The starting design is a 121-residue nanobody (VHH) that lies across a largely helical surface of a metal-binding protein from Methanomicrobia, engaging it mainly through CDR2 and CDR3.

Target sequence: MKKEELVHLHMLLAQLKRYCEDGELGWDFEKYNGLGITPFQVHRSKEEHKQAIFVLGTELASMTAKNHFSET

Starting design: QWQLVESGGGLVQAGGSLRLSCTASGFTGLPVIMAWYRQTAGNEREWVAFIFGGSLTFYAKSVKGRFTISRDNAKNTVYLQMNSLKPEDTAVYYCATLVMDFASREVYLYWGQGTPVTVSS

Folding the sequences together gives this model.
């Protein structure tokens, strides 16, 4: 994939993350936040954006499963 | 192997409606992240809509209020309900999922074959 395409995907996932943080869900993305990599840091390498996508995508998937089991 | 197959495209008059379907096969259930993109001749693919899990949906500004993305996990299918269609919505529509392949260390969108939609004035 081109770097621009990875940055676009990263931005979409970050928009989803923001929605999850600000809504009733109140999710925390500790691992992704700890990377210090954001989509707006366009000077970051292709590999850094790819790493951020892997970490963010994994936390999104994990929190979906966790919330499913923790519903009352 | 994996397949995403779009259907439901066709010719429709402006102001009309269409429902596109995307059926996933070869996956263990429907992927958590599904999206619709569209492409006009000579242009890059444009994001249209995004669904995460069963309920979180996002739309491009140009389609918000007119298009609705939804999913049916029992049928392994994602839908795009397109209402109040305009000639500018004429495009080939693709469903996609985000693939994070740890074995190859690649991140990409996995695409269907596309379904053409033509909106006549």
């Amino acid at each position: 994939m081109k770097k621009e395409e990875l940055v676009h995907l990263h931005m979409l996932l970050a928009q989803l993350k923001r929605y999850c943080e600000d809504g009733e869900l109140g999710w925390d993305f500790e691992k992704y936040n700890g990377l210090g990599i954001t989509p707006f840091q366009v000077h970051r390498s292709k590999e850094e954006h790819k790493q951020a996508i892997f970490v963010l995508g994994t936390e999104l998937a994990s929190m979906t499963a966790k919330n499913h089991f923790s519903e009352t | 192997q994996w397949q995403l197959v779009e259907s439901g495209g066709g010719l429709v008059q402006a102001g009309g409606s269409l429902r596109l379907s995307c059926t996933a096969s070869g996956f263990t259930g429907l992927p958590v992240i599904m999206a619709w993109y569209r492409q006009t001749a000579g242009n890059e693919r444009e994001w249209v809509a995004f669904i995460f899990g069963g309920s979180l949906t996002f739309y491009a500004k140009s389609v918000k209020g007119r298009f609705t993305i939804s999913r049916d996990n029992a049928k392994n299918t994602v839908y795009l309900q397109m209402n109040s269609l305009k000639p500018e919505d004429t495009a080939v529509y693709y469903c996609a999922t985000l693939v994070m392949d740890f074995a190859s260390r690649e991140v990409y969108l996995y695409w269907g074959q596309g379904t053409p939609v033509t909106v006549s004035s």

Residues are numbered sequentially along each chain, not by an antibody scheme. In CDR2, Phe50, Phe52, Leu56 and Phe58 gather around target Leu16, while framework Trp47 rests on target His8 and Leu12. In CDR3, Leu98 meets target Leu9 and Leu13; Met100, Phe102 and Val107 surround target Phe54; and Glu106 forms a salt bridge with target Lys50. All structures and outcomes here are a model's predictions, not laboratory measurements. Each candidate is built on, and compared with, the best design so far, called the parent.

The edit p.Val107Tyr is predicted to be deleterious. The parent's valine sits against target Lys50, Ile53 and Phe54, whereas the tyrosine candidate cannot be placed reliably on the target. A space that suits a small branched side chain may be too tight for a phenol ring.

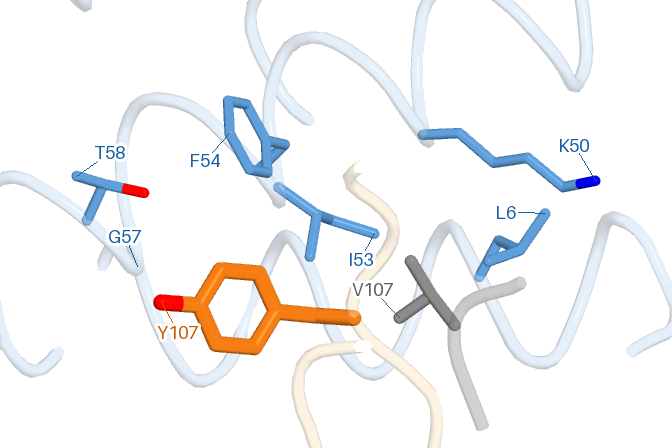
The p.Val107Tyr site, with the old side chain in gray, the new one in orange, and target residues including Lys50, Ile53 and Phe54 in blue. Here and below, any dashes link polar atoms that lie close in one sampled model; only those that persist from model to model count as bonds in the text.

With p.Phe58Leu, predicted binding is stronger, and this candidate becomes the parent. Leucine keeps the contacts with target Gln15 and Leu16 and trades target Tyr19 for Leu12. Binder Phe50 also gains target Leu12 and Leu13, suggesting that less bulk at position 58 lets CDR2 settle against the helix.

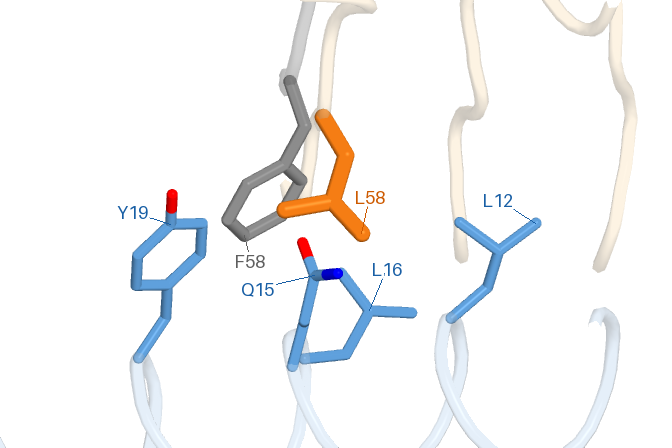
The p.Phe58Leu site beside target Leu12, Gln15, Leu16 and Tyr19.

The pair p.Phe52Arg + p.Arg105Asp is computed to be strongly unfavorable. In the parent, Phe52 covers target Leu16, Leu60 and Ala61, while Arg105 only grazes target Lys50 and Phe54. The candidate has no dependable binding geometry. Placing a charge on that nonpolar patch is a plausible cause, although the two effects cannot be separated.

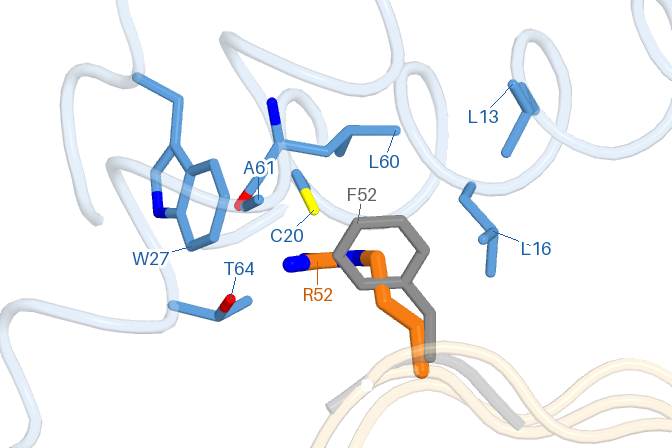
The edit p.Phe52Arg, laid onto the parent's pose, near target Leu16, Leu60 and Ala61.

The edit p.Leu56Val is predicted to be neutral and is not kept. In this parent Leu56 touches target Cys20. With valine the pose shifts, position 56 meets target Leu16 and Tyr19, and binder Phe52 reaches target Trp27. One set of nonpolar contacts appears to replace another of similar value.

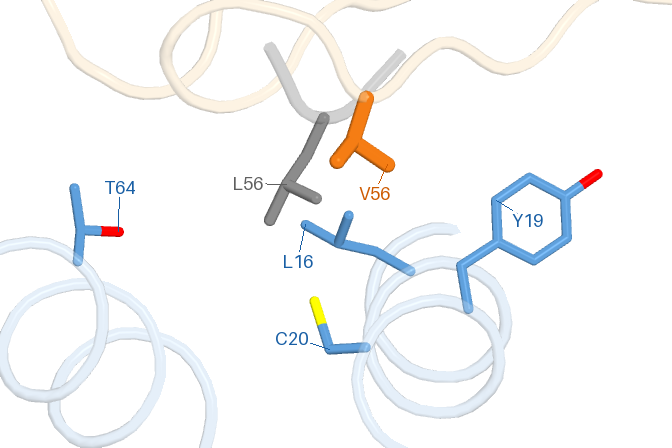
The p.Leu56Val site with target Leu16, Tyr19 and Cys20.

Predicted binding is essentially unchanged by p.Asp101Phe, so the parent stays. Either side chain merely brushes target Phe54, and elsewhere the binder both gains and loses packing. An added hydrophobic ring seems to offer little where it scarcely reaches the target.

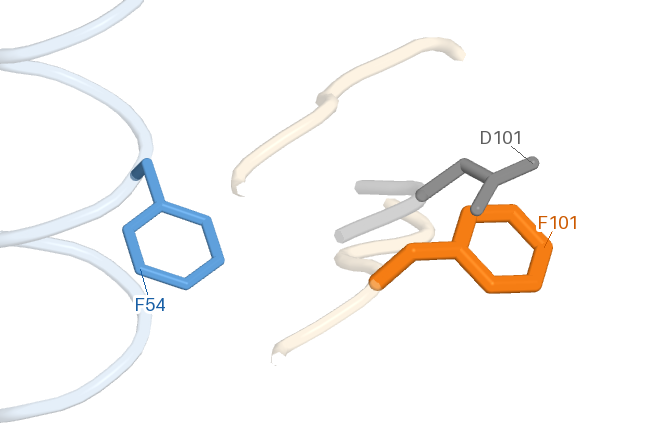
The p.Asp101Phe site near target Phe54.

The candidate p.Glu106Arg comes out far behind in the prediction. Glutamate pairs with target Lys50, and with arginine the model finds no convincing arrangement of the complex. The likely reason is that the salt bridge is lost, with like charges now facing each other.

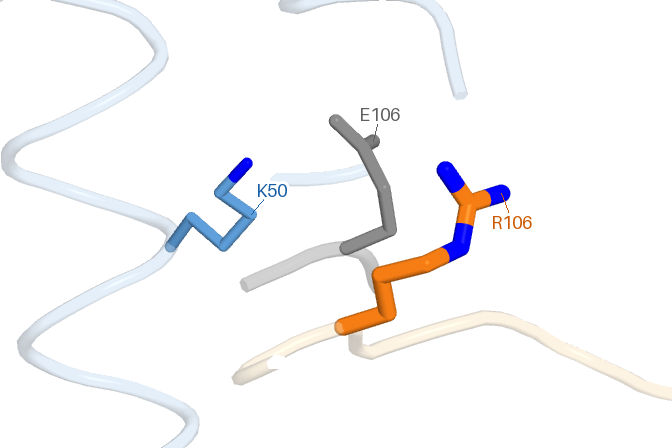
The p.Glu106Arg site with target Lys50.

Next door, p.Arg105Gly comes out level in the prediction and is not adopted. Both residues make only glancing contact with target Lys50 and Phe54, while binder Leu109 picks up target Met1. Since the whole side chain can go, this arginine probably contributes little.

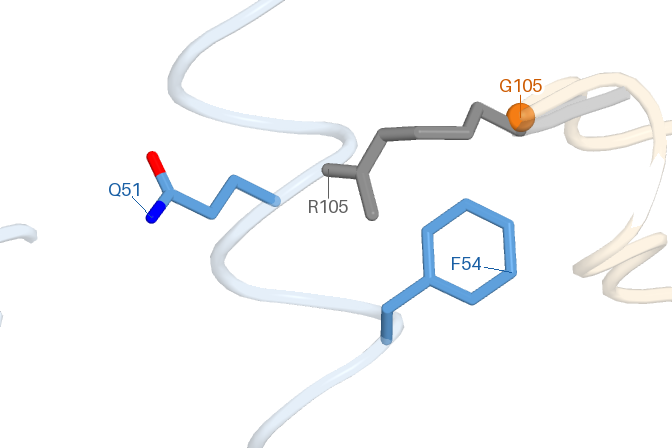
The p.Arg105Gly site near target Gln51 and Phe54.

The edit p.Phe52Ile is predicted to be neutral, and phenylalanine remains. Isoleucine holds target Leu16 and Leu60 and reaches Thr64 instead of Ala61. Other contacts rearrange: binder Val32 gains target Ala61, for example, while binder Trp47 loses target His8. The patch apparently accepts a substantial hydrophobic side chain with or without a ring.

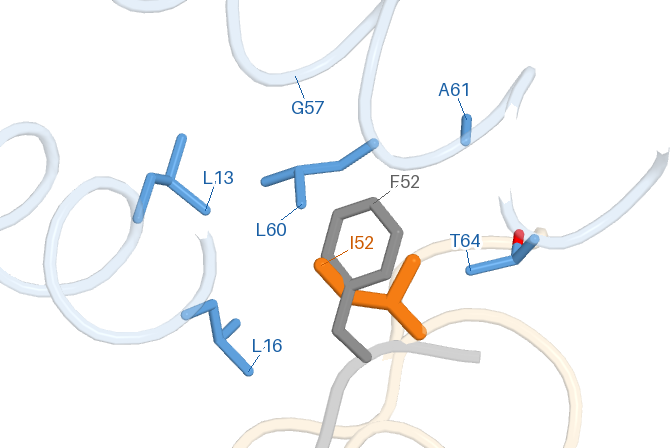
The p.Phe52Ile site among target Leu16, Leu60, Ala61 and Thr64.

The edit p.Gly53Leu is computed to be favorable and is carried forward. Glycine has no stable contact, whereas leucine lies against target Ala61. Covering more nonpolar surface beside binder Phe52 may explain the gain, though other contacts move too: binder Ile33, for instance, takes over target Leu13 from binder Phe50.

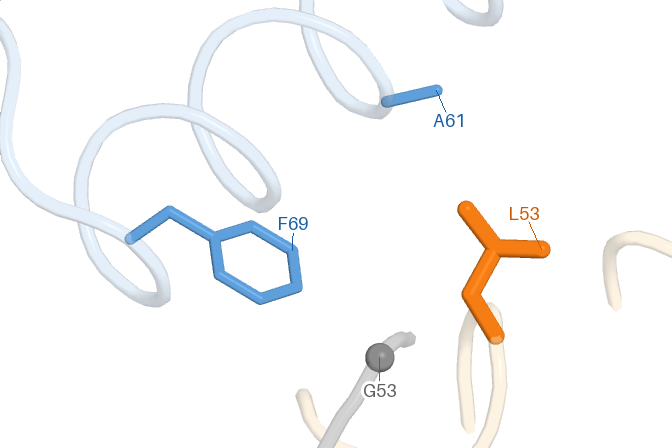
The p.Gly53Leu site with target Ala61 and Phe69.

In CDR3, p.Met100Leu comes out ahead in the prediction and gives the new parent. Both side chains rest on target Phe54 and Gly57, so the contacts do not explain the difference. Leucine is less flexible than methionine and may give up less freedom on binding.

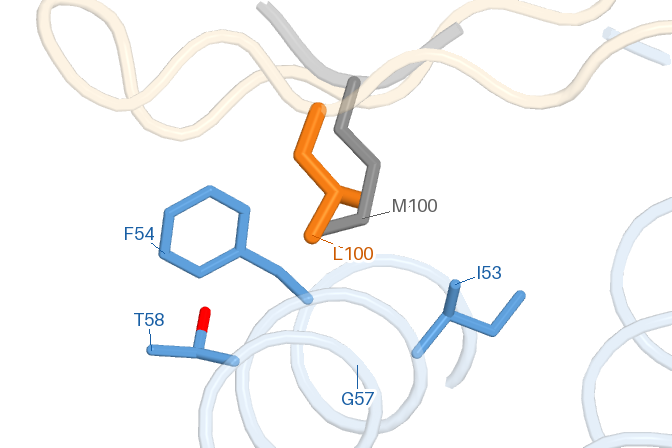
The p.Met100Leu site with target Ile53, Phe54, Gly57 and Thr58.

The edit p.Leu109His is predicted to be beneficial and is retained. Histidine preserves leucine's contacts with target Met1, Glu5 and Leu9 and adds a hydrogen bond to Glu5. Binder Leu98 also gains target Leu9 and Leu13, and binder Leu58 gains target Tyr19. A ring that can both pack and donate a hydrogen bond seems well matched to this partly polar site.

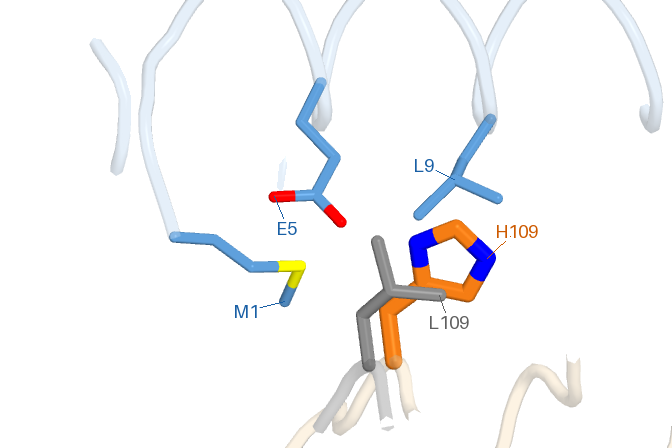
The p.Leu109His site beside target Met1, Glu5 and Leu9.

Predicted binding is much weaker with p.Phe50Tyr + p.His109Leu. Tyrosine meets target Leu12 and Leu16 as phenylalanine does, but the restored leucine loses target Glu5 and its hydrogen bond. Binder Leu98 and Val107 also lose target Ile53 and Met1, respectively. Undoing the preceding edit probably explains part of the drop. A hydroxyl among leucines may add to it, but tyrosine is not tested alone.

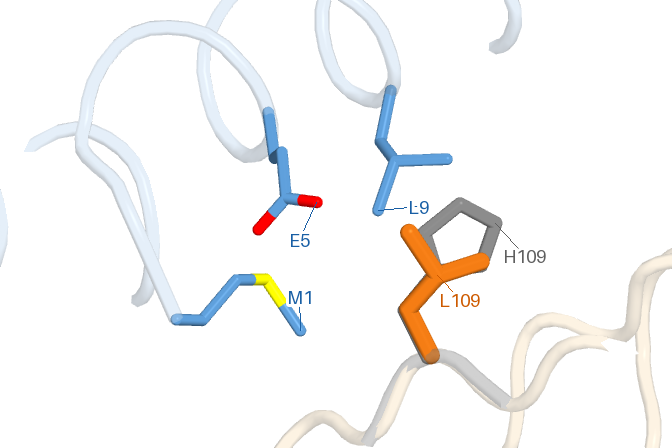
The p.His109Leu site beside target Met1, Glu5 and Leu9.

The edit p.Glu106Trp is predicted to be severely deleterious. Tryptophan cannot form the salt bridge to target Lys50, and no reliable pose emerges. That an uncharged replacement fares as poorly as arginine points to the missing carboxylate, although both replacements are also bulkier than glutamate.

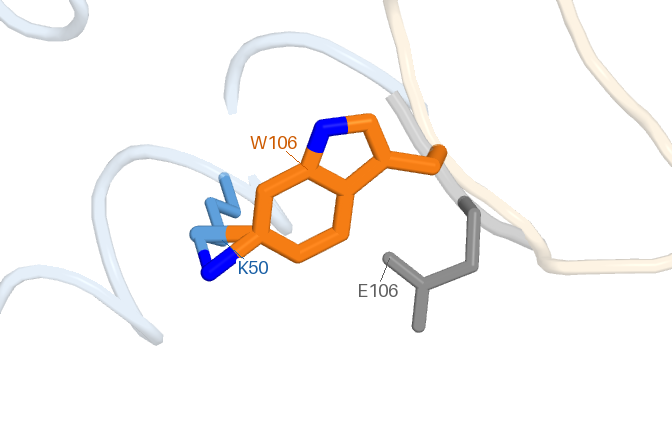
The p.Glu106Trp site with target Lys50.

The candidate p.Leu58Gln + p.Phe102Leu is computed to be favorable, and both edits pass into the parent. Glutamine hydrogen-bonds to target Gln15 while still lying along target Leu16 and Tyr19. Binder Leu102 keeps target Phe54 but gives up Thr58. The new hydrogen bond is an appealing explanation, yet either edit could be responsible.

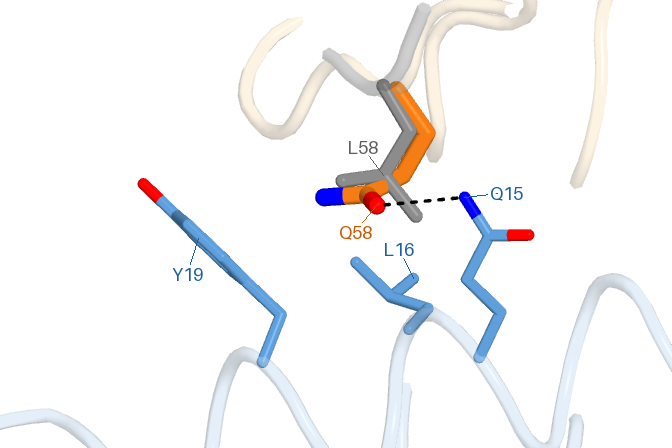
The p.Leu58Gln site with target Gln15, Leu16 and Tyr19.

With p.Phe52Pro, the design falls far behind in the prediction. Phenylalanine spans target Leu13, Leu16, Leu60 and Ala61, of which proline retains only Leu16. Binder Gln58 also loses target Leu16 and Tyr19, and contacts gained elsewhere do not compensate. Unlike isoleucine, proline is probably too short to bridge the patch, and it may distort the CDR2 backbone.

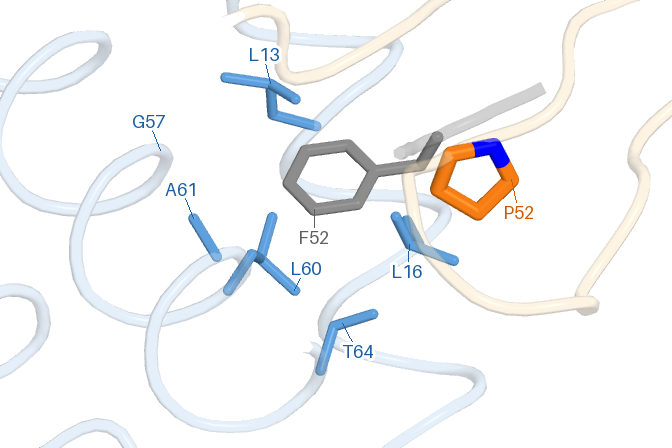
The p.Phe52Pro site among target Leu13, Leu16, Leu60 and Ala61.

Predicted binding is weaker with p.Gln58Phe, so glutamine stays. The ring touches the same target residues, Gln15, Leu16 and Tyr19, without the hydrogen bond. Despite some gains elsewhere, binder Phe50 loses target Leu16, and binder Phe52 loses target Leu13 and Ala61. Because phenylalanine also trails leucine in an earlier parent, its bulk may matter along with the lost bond.

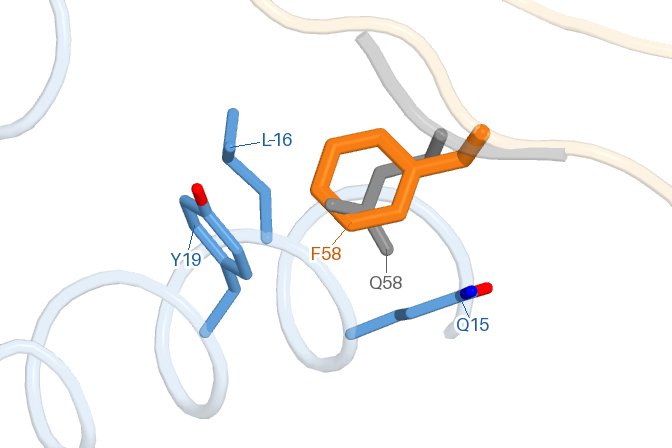
The p.Gln58Phe site with target Gln15, Leu16 and Tyr19.

The best design overall carries p.Gly53Leu + p.Phe58Gln + p.Met100Leu + p.Phe102Leu + p.Leu109His. It comes out far ahead of the start in the prediction, and its interface is modelled with confidence.

Final design: QWQLVESGGGLVQAGGSLRLSCTASGFTGLPVIMAWYRQTAGNEREWVAFIFLGSLTQYAKSVKGRFTISRDNAKNTVYLQMNSLKPEDTAVYYCATLVLDLASREVYHYWGQGTPVTVSS

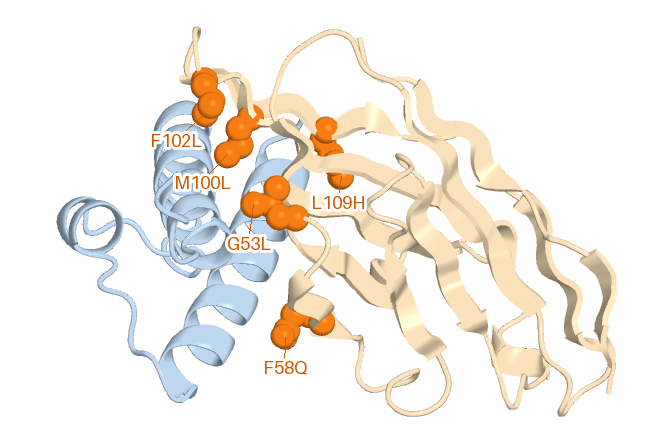
The final complex, with the target in pale blue, the binder in pale orange, and side chains that differ from the start as orange spheres.

The predictions favor a binder that covers two nonpolar areas of this target and supplies polar partners around them. Over target Leu12, Leu13, Leu16, Leu60 and Ala61, they favor a hydrophobic CDR2, with Phe50 retained, phenylalanine or isoleucine at 52, and leucine at 53. Around target Ile53 and Phe54, the preferred CDR3 is aliphatic, with leucines at 98, 100 and 102 and a compact valine at 107. The polar pairings are binder Glu106 with target Lys50, binder His109 with target Glu5, and binder Gln58 with target Gln15. In the final model, framework Tyr37 and Trp111 add hydrogen bonds to target His8 and Glu5, respectively.

Binder positions 56, 101 and 105 tolerate the single edits tried. The predictions argue against replacing the acid at 106 with a basic or bulky residue, placing a large aromatic ring at 58 or 107, and putting proline at 52. Arginine at 52 and tyrosine at 50 also warrant caution, though that evidence comes only from paired edits.